# Mutating a nanobody against an Nmd3 domain protein

The target is an Nmd3 N-terminal domain-containing protein from Nanoarchaeota.

Target sequence: MKYRRTCANCGKETDRLYDNLCEECYRKSKEEGGIFIKKIKICKYCGKVFYKNKKIDYKKIEDLIVPNKTKIEYIVCEDCKKAISTDYNTIIQIRNIEESEMEEMINLFKKIGYIKKLEELNNNSIDIYILSDTRIIRKHLKDIKRRGFDIKVSRKVKGYDRQHGRKMYYLTILLYRKYL

Starting nanobody, numbered sequentially along the chain: QVQLVESGGGVVQTGDSLMLSCTVSGHIWSINAIGWFRQTPRKQREFVAAIFVETGIAIYGNSVKGRFTVSRDNAKNMVYLRMNSLKPEDTAVYFCAVGTLQFLSALDPDDYDYWGQGTQVTVSS

Predicted starting complex, target first:
């Protein structure tokens, strides 16, 4: 049975590794001042980092970044392109929230959609205009109810999509805390 | 309320290093990026550098790439701009700014919500 090892740098299959590298990459690393990442892309809108077309945690590759050798390309990632080009489809109306909970709630919605606008009504009330998938929002409603919120959902016609010949809708979700 | 306070400005010579700091205080519900901008008389504010809070990634303007480094102290909500190999062209008032929404450009000063008062950096030949 042949077992082939994979080079950590180029992905070449080989019978032998030198410090986790194929012989060619190993020799090159000794001649050119080491192994480094040649190119990364950074979204100029949200700071997400991409390596080989995949989102990656920068901390995992930080040691392989060489300021004079690693090319950095600033891009607009697909998530930000969607957020820029697509209007909100949902309004989250939060009422009677504790001031200390406001940031946590906003961070929750940042994870499940793109916040297009934040409109503070007072220290305990905010409207969040968001672009999100309704199915994802519904997955989180159970947790929101556990925080003590009642939930009222309504749906209104937003406009007409001429390209697809159909109505477009707002979703309005009222989150209000029961007072006891 | 929200306050951004820059410190560390001053007069230095060509080739010197200088470190600016920015303290962010007050109630800010969400921070996407903390940026550094600079301005000379009769010119618009120029993007210098920014750091994204979620990822810890920094981005730089072309005129300062390789010479300046931005970093953040997560525990103290402070941001630093280390300026190496300073040139007379780096002479400006330096401003710290906070941007709250990720779908607005970190390069565009109009997309930042809170600003400091600025600190003067002067580089003598």
């Amino acid at each position: 049975m042949k077992y082939r090892r994979t080079c950590a740098n180029c992905g070449k299959e080989t019978d032998r590794l030198y410090d986790n590298l194929c012989e060619e990459c190993y020799r090159k690393s000794k001649e050119e001042g080491g192994i480094f990442i040649k190119k990364i892309k950074i979204c100029k809108y949200c700071g997400k980092v991409f390596y080989k077309n995949k989102k990656i945690d920068y901390k995992k590759i930080e040691d392989l970044i060489v300021p004079n050798k690693t090319k950095i390309e600033y891009i607009v990632c697909e998530d930000c392109k969607k957020a820029i080009s697509t209007d909100y489809n949902t309004i989250i109306q939060i009422r009677n929230i504790e001031e200390s909970e406001m940031e946590e709630m906003i961070n929750l919605f940042k994870k499940i959609g793109y916040i297009k606008k934040l409109e503070e009504l007072n220290n305990n009330s905010i409207d969040i205009y968001i672009l999100s998938d309704t199915r994802i929002i519904r997955k989180h409603l159970k947790d929101i109810k556990r925080r003590g919120f009642d939930i009222k959902v309504s749906r209104k016609v937003k406009g007409y999509d001429r390209q697809h010949g159909r109505k477009m809708y707002y979703l309005t979700i009222l989150l209000y805390r029961k007072y006891l | 309320q929200v306050q951004l306070v820059e410190s560390g400005g001053g007069v230095v010579q060509t080739g010197d290093s200088l470190m600016l700091s920015c303290t962010v205080s007050g109630h800010i519900w969400s921070i996407n990026a903390i940026g550094w901008f600079r301005q000379t008389p009769r010119k618009q504010r120029e993007f210098v550098a920014a750091i994204f809070v979620e990822t810890g990634i920094a981005i730089y303007g072309n005129s300062v790439k390789g010479r300046f480094t931005v970093s953040r102290d997560n525990a103290k909500n402070m941001v630093y701009l280390r300026m190496n190999s300073l040139k007379p062209e780096d002479t400006a008032v330096y401003f710290c700014a906070v941007g709250t929404l990720q779908f607005l450009s970190a390069l565009d000063p109009d997309d930042y919500d809170y600003w400091g008062q600025g600190t003067q950096v002067t580089v003598s030949s």

Every structure and binding effect described here is predicted by computation, not measured.

## Variant 1

In the starting binder, our first incumbent, CDR3 residues Leu101, Phe103 and Leu107 rest on target Leu118, Ala83/Ile115 and Lys44, respectively. Is combining p.Leu101Val, p.Phe103Gly and p.Leu107Asn likely to harm binding?

Yes, it is likely very harmful, and the incumbent stays. No reliable binding mode emerges. Losing so much nonpolar surface may explain this, though no single mutation can be blamed.

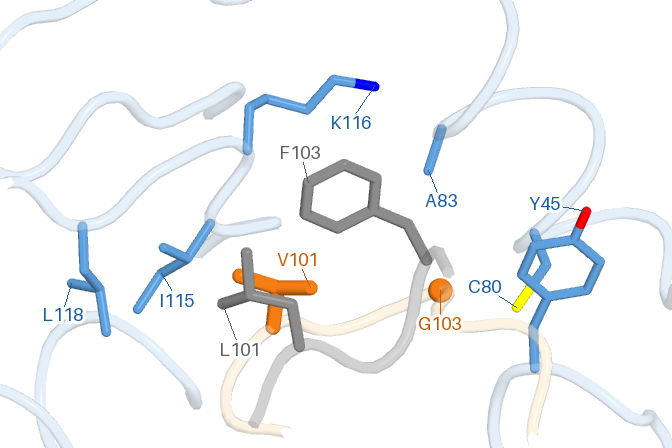
Mutations p.Phe103Gly and p.Leu101Val (old side chains gray, new orange) beside target Ala83, Ile115 and Leu118 (blue). Dashes in these pictures mark polar contacts in a single prediction; the text follows the consensus of the predictions, so the two can differ.

## Variant 2

Binder Phe103 lies against target Ala83 and Ile115. Does p.Phe103Pro weaken or strengthen the association?

It strengthens the predicted association and is kept. Pro103 touches target Tyr45, Ala83 and Ile84, and binder Gln102 gains a backbone hydrogen bond with target Ile115. Binder Asn32 switches its hydrogen bond from target Tyr45 to Lys110, while binder Trp29 reaches target Glu103. Proline may hold CDR3 in a shape that suits this surface.

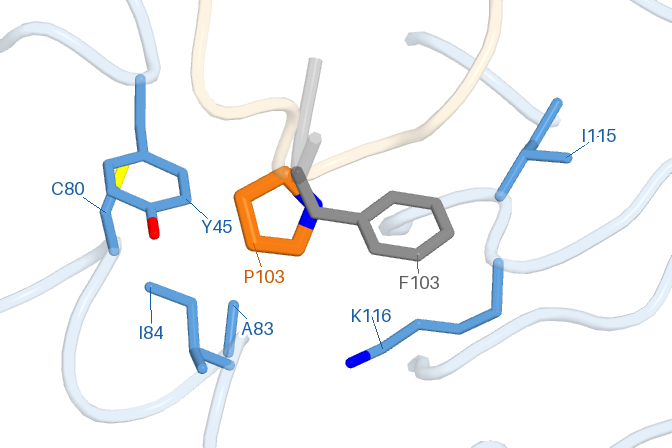
Mutation p.Phe103Pro with target Tyr45, Ala83, Ile84 and Ile115.

## Variant 3

Binder Phe52 covers target Lys44 through Gly47, Pro103 touches Tyr45, Ala83 and Ile84, and binder Ala106 and Leu107 both meet Lys44. How do p.Phe52Tyr, p.Pro103Gly, p.Ala106Met and p.Leu107Phe together affect recognition of the target?

Predicted recognition suffers badly, so the incumbent remains. The binder cannot be placed with confidence. A looser CDR3 or crowding around target Lys44 could be responsible.

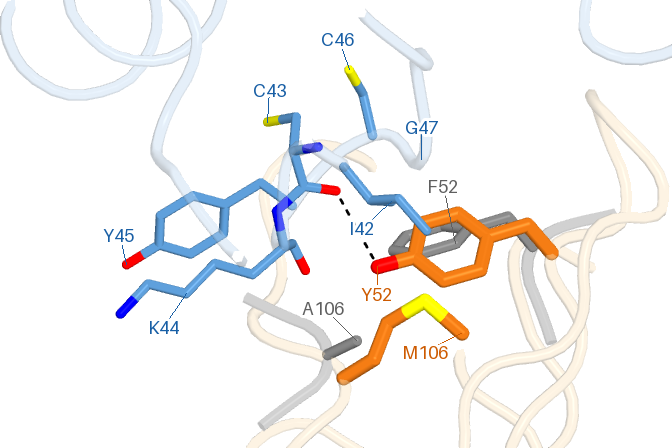
Mutations p.Phe52Tyr and p.Ala106Met along target Ile42 through Gly47.

## Variant 4

Binder Ser105, in CDR3, leans on target Tyr45. Is p.Ser105Asp likely to be harmful to binding?

No, it is likely neutral, and the incumbent stands. Asp105 keeps the Tyr45 contact and forms a salt bridge with target Lys44, while binder Gln102 stops resting on target Lys110. The new attraction may only repay that loss and the cost of stripping water from the charges.

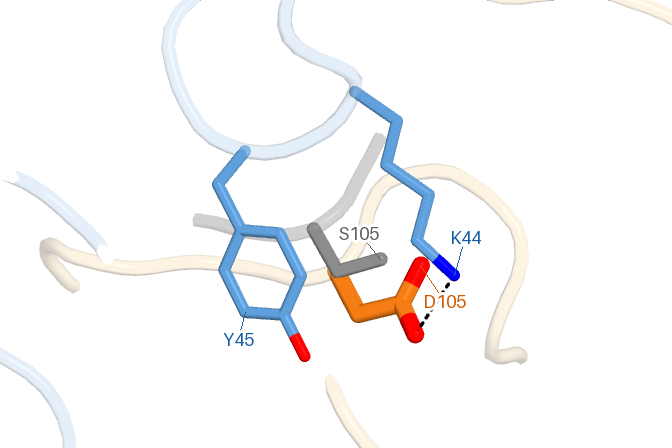
Mutation p.Ser105Asp beside target Lys44 and Tyr45.

## Variant 5

Binder Ile31 grazes target Lys110. In CDR2, Thr55 hydrogen-bonds to the target's Gly47 backbone, and Ile57 nestles against target Ile42, Val49 and Tyr58. Do p.Ile31Thr, p.Thr55Tyr and p.Ile57Tyr together weaken or strengthen the association?

They greatly weaken the modelled association and are dropped. No convincing complex appears, perhaps because the tyrosines are too bulky here and Thr55's hydrogen bond is sacrificed.

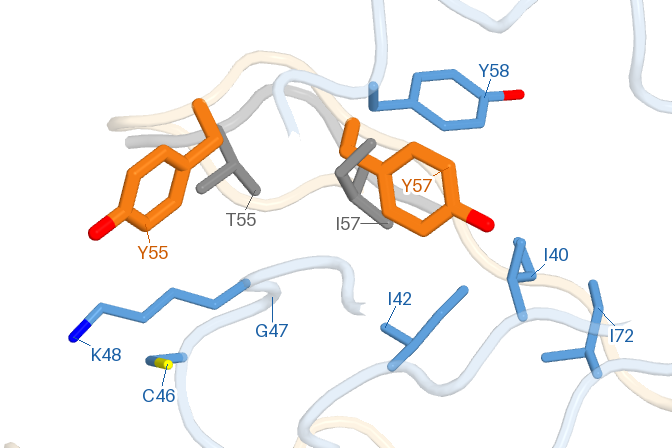
Mutations p.Ile57Tyr and p.Thr55Tyr near target Ile42, Gly47 and Tyr58.

## Variant 6

Binder Leu104, in CDR3, only brushes target Lys44 and Tyr45. What does p.Leu104Gly do to recognition?

Recognition is predicted to suffer severely, and the incumbent stays. The binder has no dependable placement, which such faint contacts do not explain. Glycine may make the loop too flexible in this particular sequence.

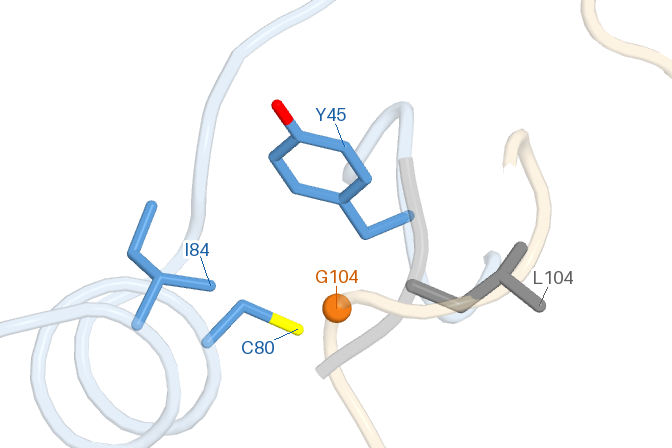
Mutation p.Leu104Gly with target Tyr45, Cys80 and Ile84.

## Variant 7

Binder Leu107, in CDR3, sits against target Lys44. Is p.Leu107Met likely to harm binding?

No, it is likely beneficial, and this variant becomes the incumbent. Met107 rests on target Tyr74 instead. Its longer, unbranched side chain probably reaches the aromatic ring more easily, and sulfur often interacts favorably with such rings.

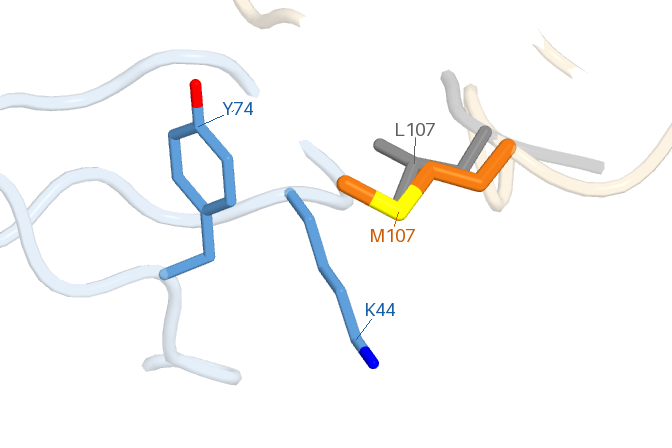
Mutation p.Leu107Met with target Lys44 and Tyr74.

## Variant 8

Binder Trp29, in CDR1, lies on target Met102, Glu103, Ile106 and Ile126 and hydrogen-bonds to Glu120. Binder Thr55 bonds to target Gly47, while Leu104 skims target Lys44 and Tyr45. Does combining p.Trp29Phe, p.Thr55Ile and p.Leu104Trp weaken or strengthen the association?

It sharply weakens the computed association, leaving the incumbent in place. No trustworthy arrangement is found. Phenylalanine and isoleucine cannot make side-chain hydrogen bonds, and Trp104 adds bulk; any of these could contribute.

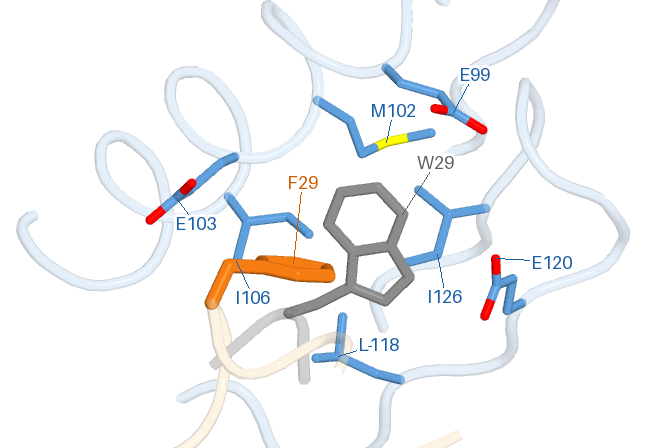
Mutation p.Trp29Phe, laid onto the earlier design's pose, with target Met102, Ile106, Glu120 and Ile126.

## Variant 9

Binder Asn32, in CDR1, hydrogen-bonds to target Lys110. How does p.Asn32Asp affect recognition?

Predicted recognition suffers, so Asn32 stays. Asp32 forms a salt bridge with Lys110, but binder Trp29 loses touch with target Ile126. Desolvating a carboxylate here may cost more than the ion pair returns.

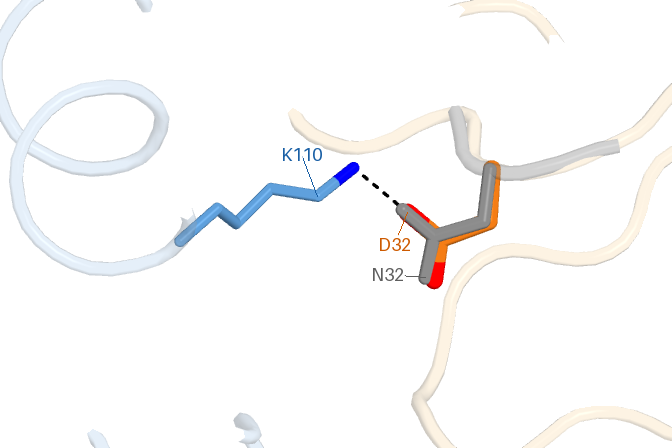
Mutation p.Asn32Asp beside target Lys110.

## Variant 10

Binder Gln102 touches target Lys110 and Tyr114 and hydrogen-bonds to the Ile115 backbone. Binder Leu104 grazes target Lys44 and Tyr45, and Ser105 rests on that tyrosine. Are p.Gln102Gly, p.Leu104Gly and p.Ser105Asp together likely to harm binding?

No, the combination is likely beneficial and is carried forward. Both glycines make only faint contact, while Asp105 forms a salt bridge with target Lys44. Target Lys110 trades hydrogen bonds with binder Ser30, Ile31 and Asn32 for a salt bridge with binder Glu54. Binder Asn32 returns to the target's Tyr45 backbone, and binder His27 hydrogen-bonds to target Glu120.

Earlier, p.Leu104Gly alone was predicted to be very harmful and p.Ser105Asp neutral. Their effects may depend on the surrounding loop, with the two glycines perhaps letting CDR3 settle differently.

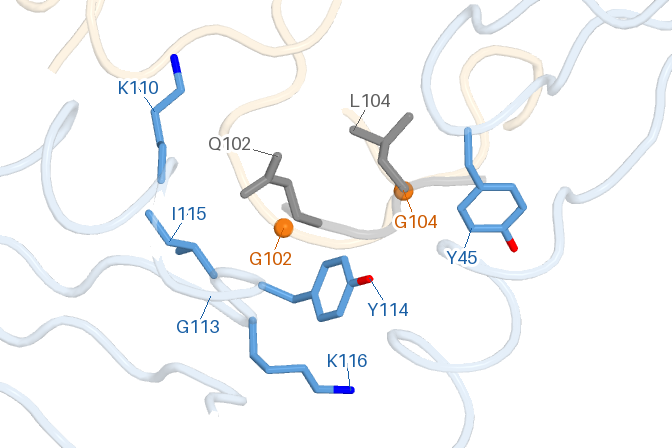
Mutations p.Gln102Gly and p.Leu104Gly with target Tyr45, Lys110, Tyr114 and Ile115.

## Variant 11

Binder Ile59, in CDR2, contacts target Ile42, Lys44 and Tyr74. Binder Gly104 lies near target Lys44 and Tyr45, and Asp105 pairs with that lysine. Do p.Ile59Thr, p.Gly104Asp and p.Asp105Thr together weaken or strengthen the association?

They are expected to weaken it greatly and are discarded. No credible docking results. Reduced nonpolar contact, removal of the Asp105 salt bridge and lost backbone freedom are all plausible causes.

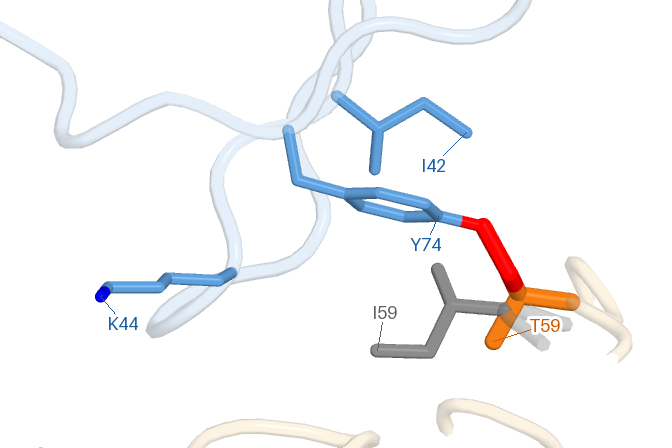
Mutation p.Ile59Thr with target Ile42, Lys44 and Tyr74.

## Variant 12

Binder Gly102 scarcely meets target Ile115 and Lys116. What is the effect of p.Gly102Thr on recognition?

Modelled recognition suffers heavily, and Gly102 stays. The binder's position becomes uncertain. Glutamine was accommodated earlier, so size alone is an unlikely explanation; the present loop may need a backbone shape that beta-branched threonine resists.

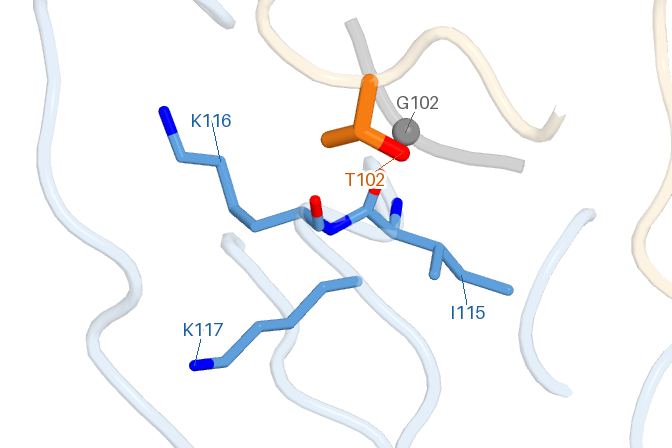
Mutation p.Gly102Thr, laid onto the earlier design's pose, near target Ile115, Lys116 and Lys117.

## Variant 13

Binder Ile57 meets target Ile42, Val49 and Tyr58. In CDR3, Pro103 touches target Tyr45, Ile84 and Lys116, and Gly104 brushes target Lys44 and Tyr45. Is combining p.Ile57Tyr, p.Pro103Val and p.Gly104Tyr likely to harm binding?

Yes, it is likely very harmful, and the incumbent holds. No clear binding mode survives. Replacing the proline-glycine pair may distort CDR3, and Tyr57 may crowd the target, though neither effect is isolated.

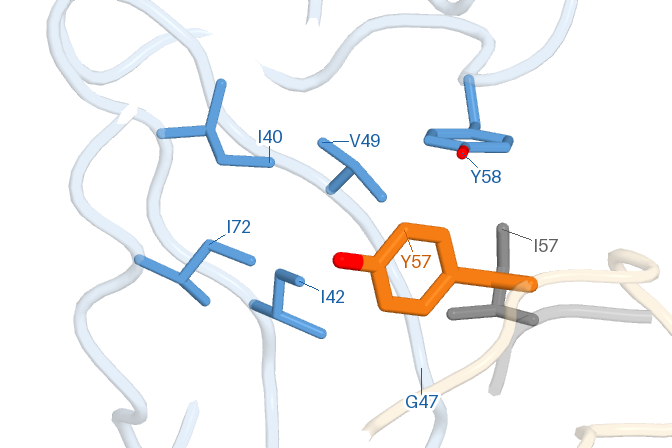
Mutation p.Ile57Tyr with target Ile42, Val49 and Tyr58.

## Variant 14

Binder Glu54, in CDR2, pairs with target Lys110, and Ile57 contacts target Ile42, Val49 and Tyr58. CDR3's Thr100 and Asp110 make no lasting target contact. Do p.Glu54Asp, p.Ile57Ala, p.Thr100Leu and p.Asp110Asn together weaken or strengthen the association?

They strengthen the predicted association and join the incumbent. Asp54 preserves the salt bridge, Ala57 retains only Tyr58, and binder Leu100 and Asn110 still lack steady target partners. These contacts do not explain the gain, and no one mutation can take the credit.

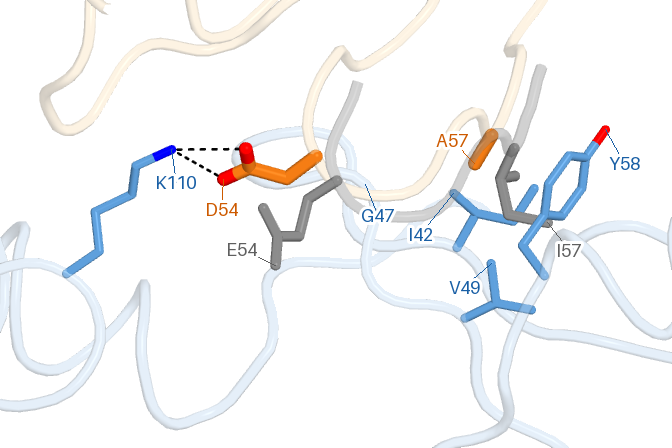
Mutations p.Ile57Ala and p.Glu54Asp with target Ile42, Val49, Tyr58 and Lys110.

## Variant 15

Binder Asp54 forms a salt bridge with target Lys110. How does p.Asp54Gly affect recognition?

Recognition is predicted to suffer, so Asp54 remains. Gly54 makes no persistent target contact, suggesting that the ion pair is useful, although glycine could also loosen CDR2.

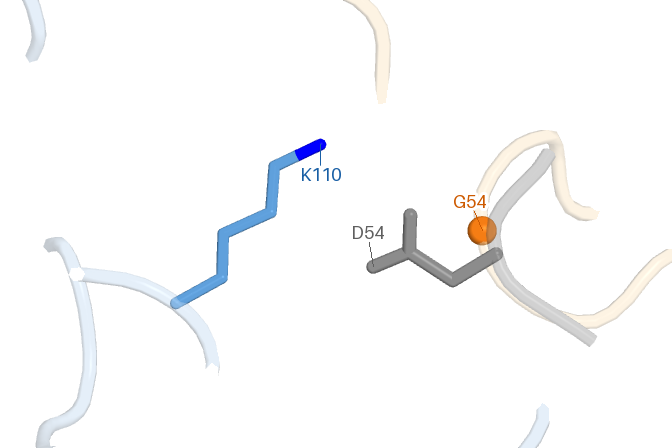
Mutation p.Asp54Gly beside target Lys110.

## What this target wants from a binder

Variant 14 is the best design overall, with predicted binding far better than the start's. It carries p.Glu54Asp, p.Ile57Ala, p.Thr100Leu, p.Gln102Gly, p.Phe103Pro, p.Leu104Gly, p.Ser105Asp, p.Leu107Met and p.Asp110Asn.

Final sequence: QVQLVESGGGVVQTGDSLMLSCTVSGHIWSINAIGWFRQTPRKQREFVAAIFVDTGAAIYGNSVKGRFTVSRDNAKNMVYLRMNSLKPEDTAVYFCAVGLLGPGDAMDPNDYDYWGQGTQVTVSS

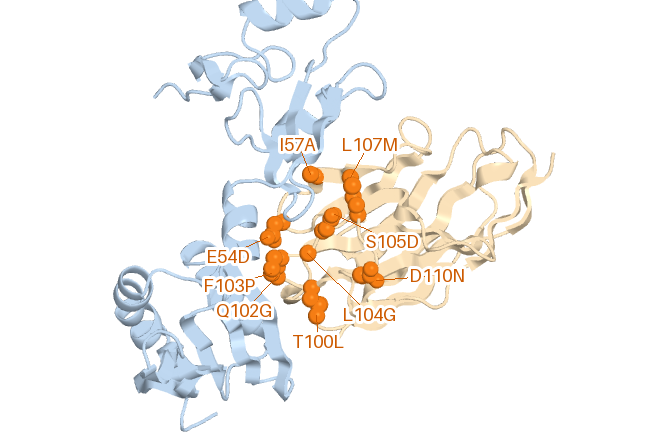
The final complex, with the target pale blue, the binder pale orange and side chains that differ from the start as orange spheres.

The predictions favor a binder that surrounds the target's Lys44–Gly47 segment. Binder Phe52 and Ile59 supply nonpolar surface, Asn32, Thr55 and Ala106 hydrogen-bond to the target backbone, and Asp105 pairs with Lys44. Elsewhere, binder Trp29 and Leu101 cover the hydrophobic patch around target Ile106 and Leu118. Most of these positions were never changed alone, so their importance is inferred.

Single mutations favor proline at binder position 103, methionine at 107 against target Tyr74, and an acid at 54 facing target Lys110. Glycines flanking Pro103 suit the final loop, although Gly104 fares badly when introduced alone.

The predictions argue against aspartate at binder position 32, threonine at 102 and, less certainly, tyrosines at 55 and 57. They reward a well-fitting CDR3 and do not reliably reward an extra salt bridge.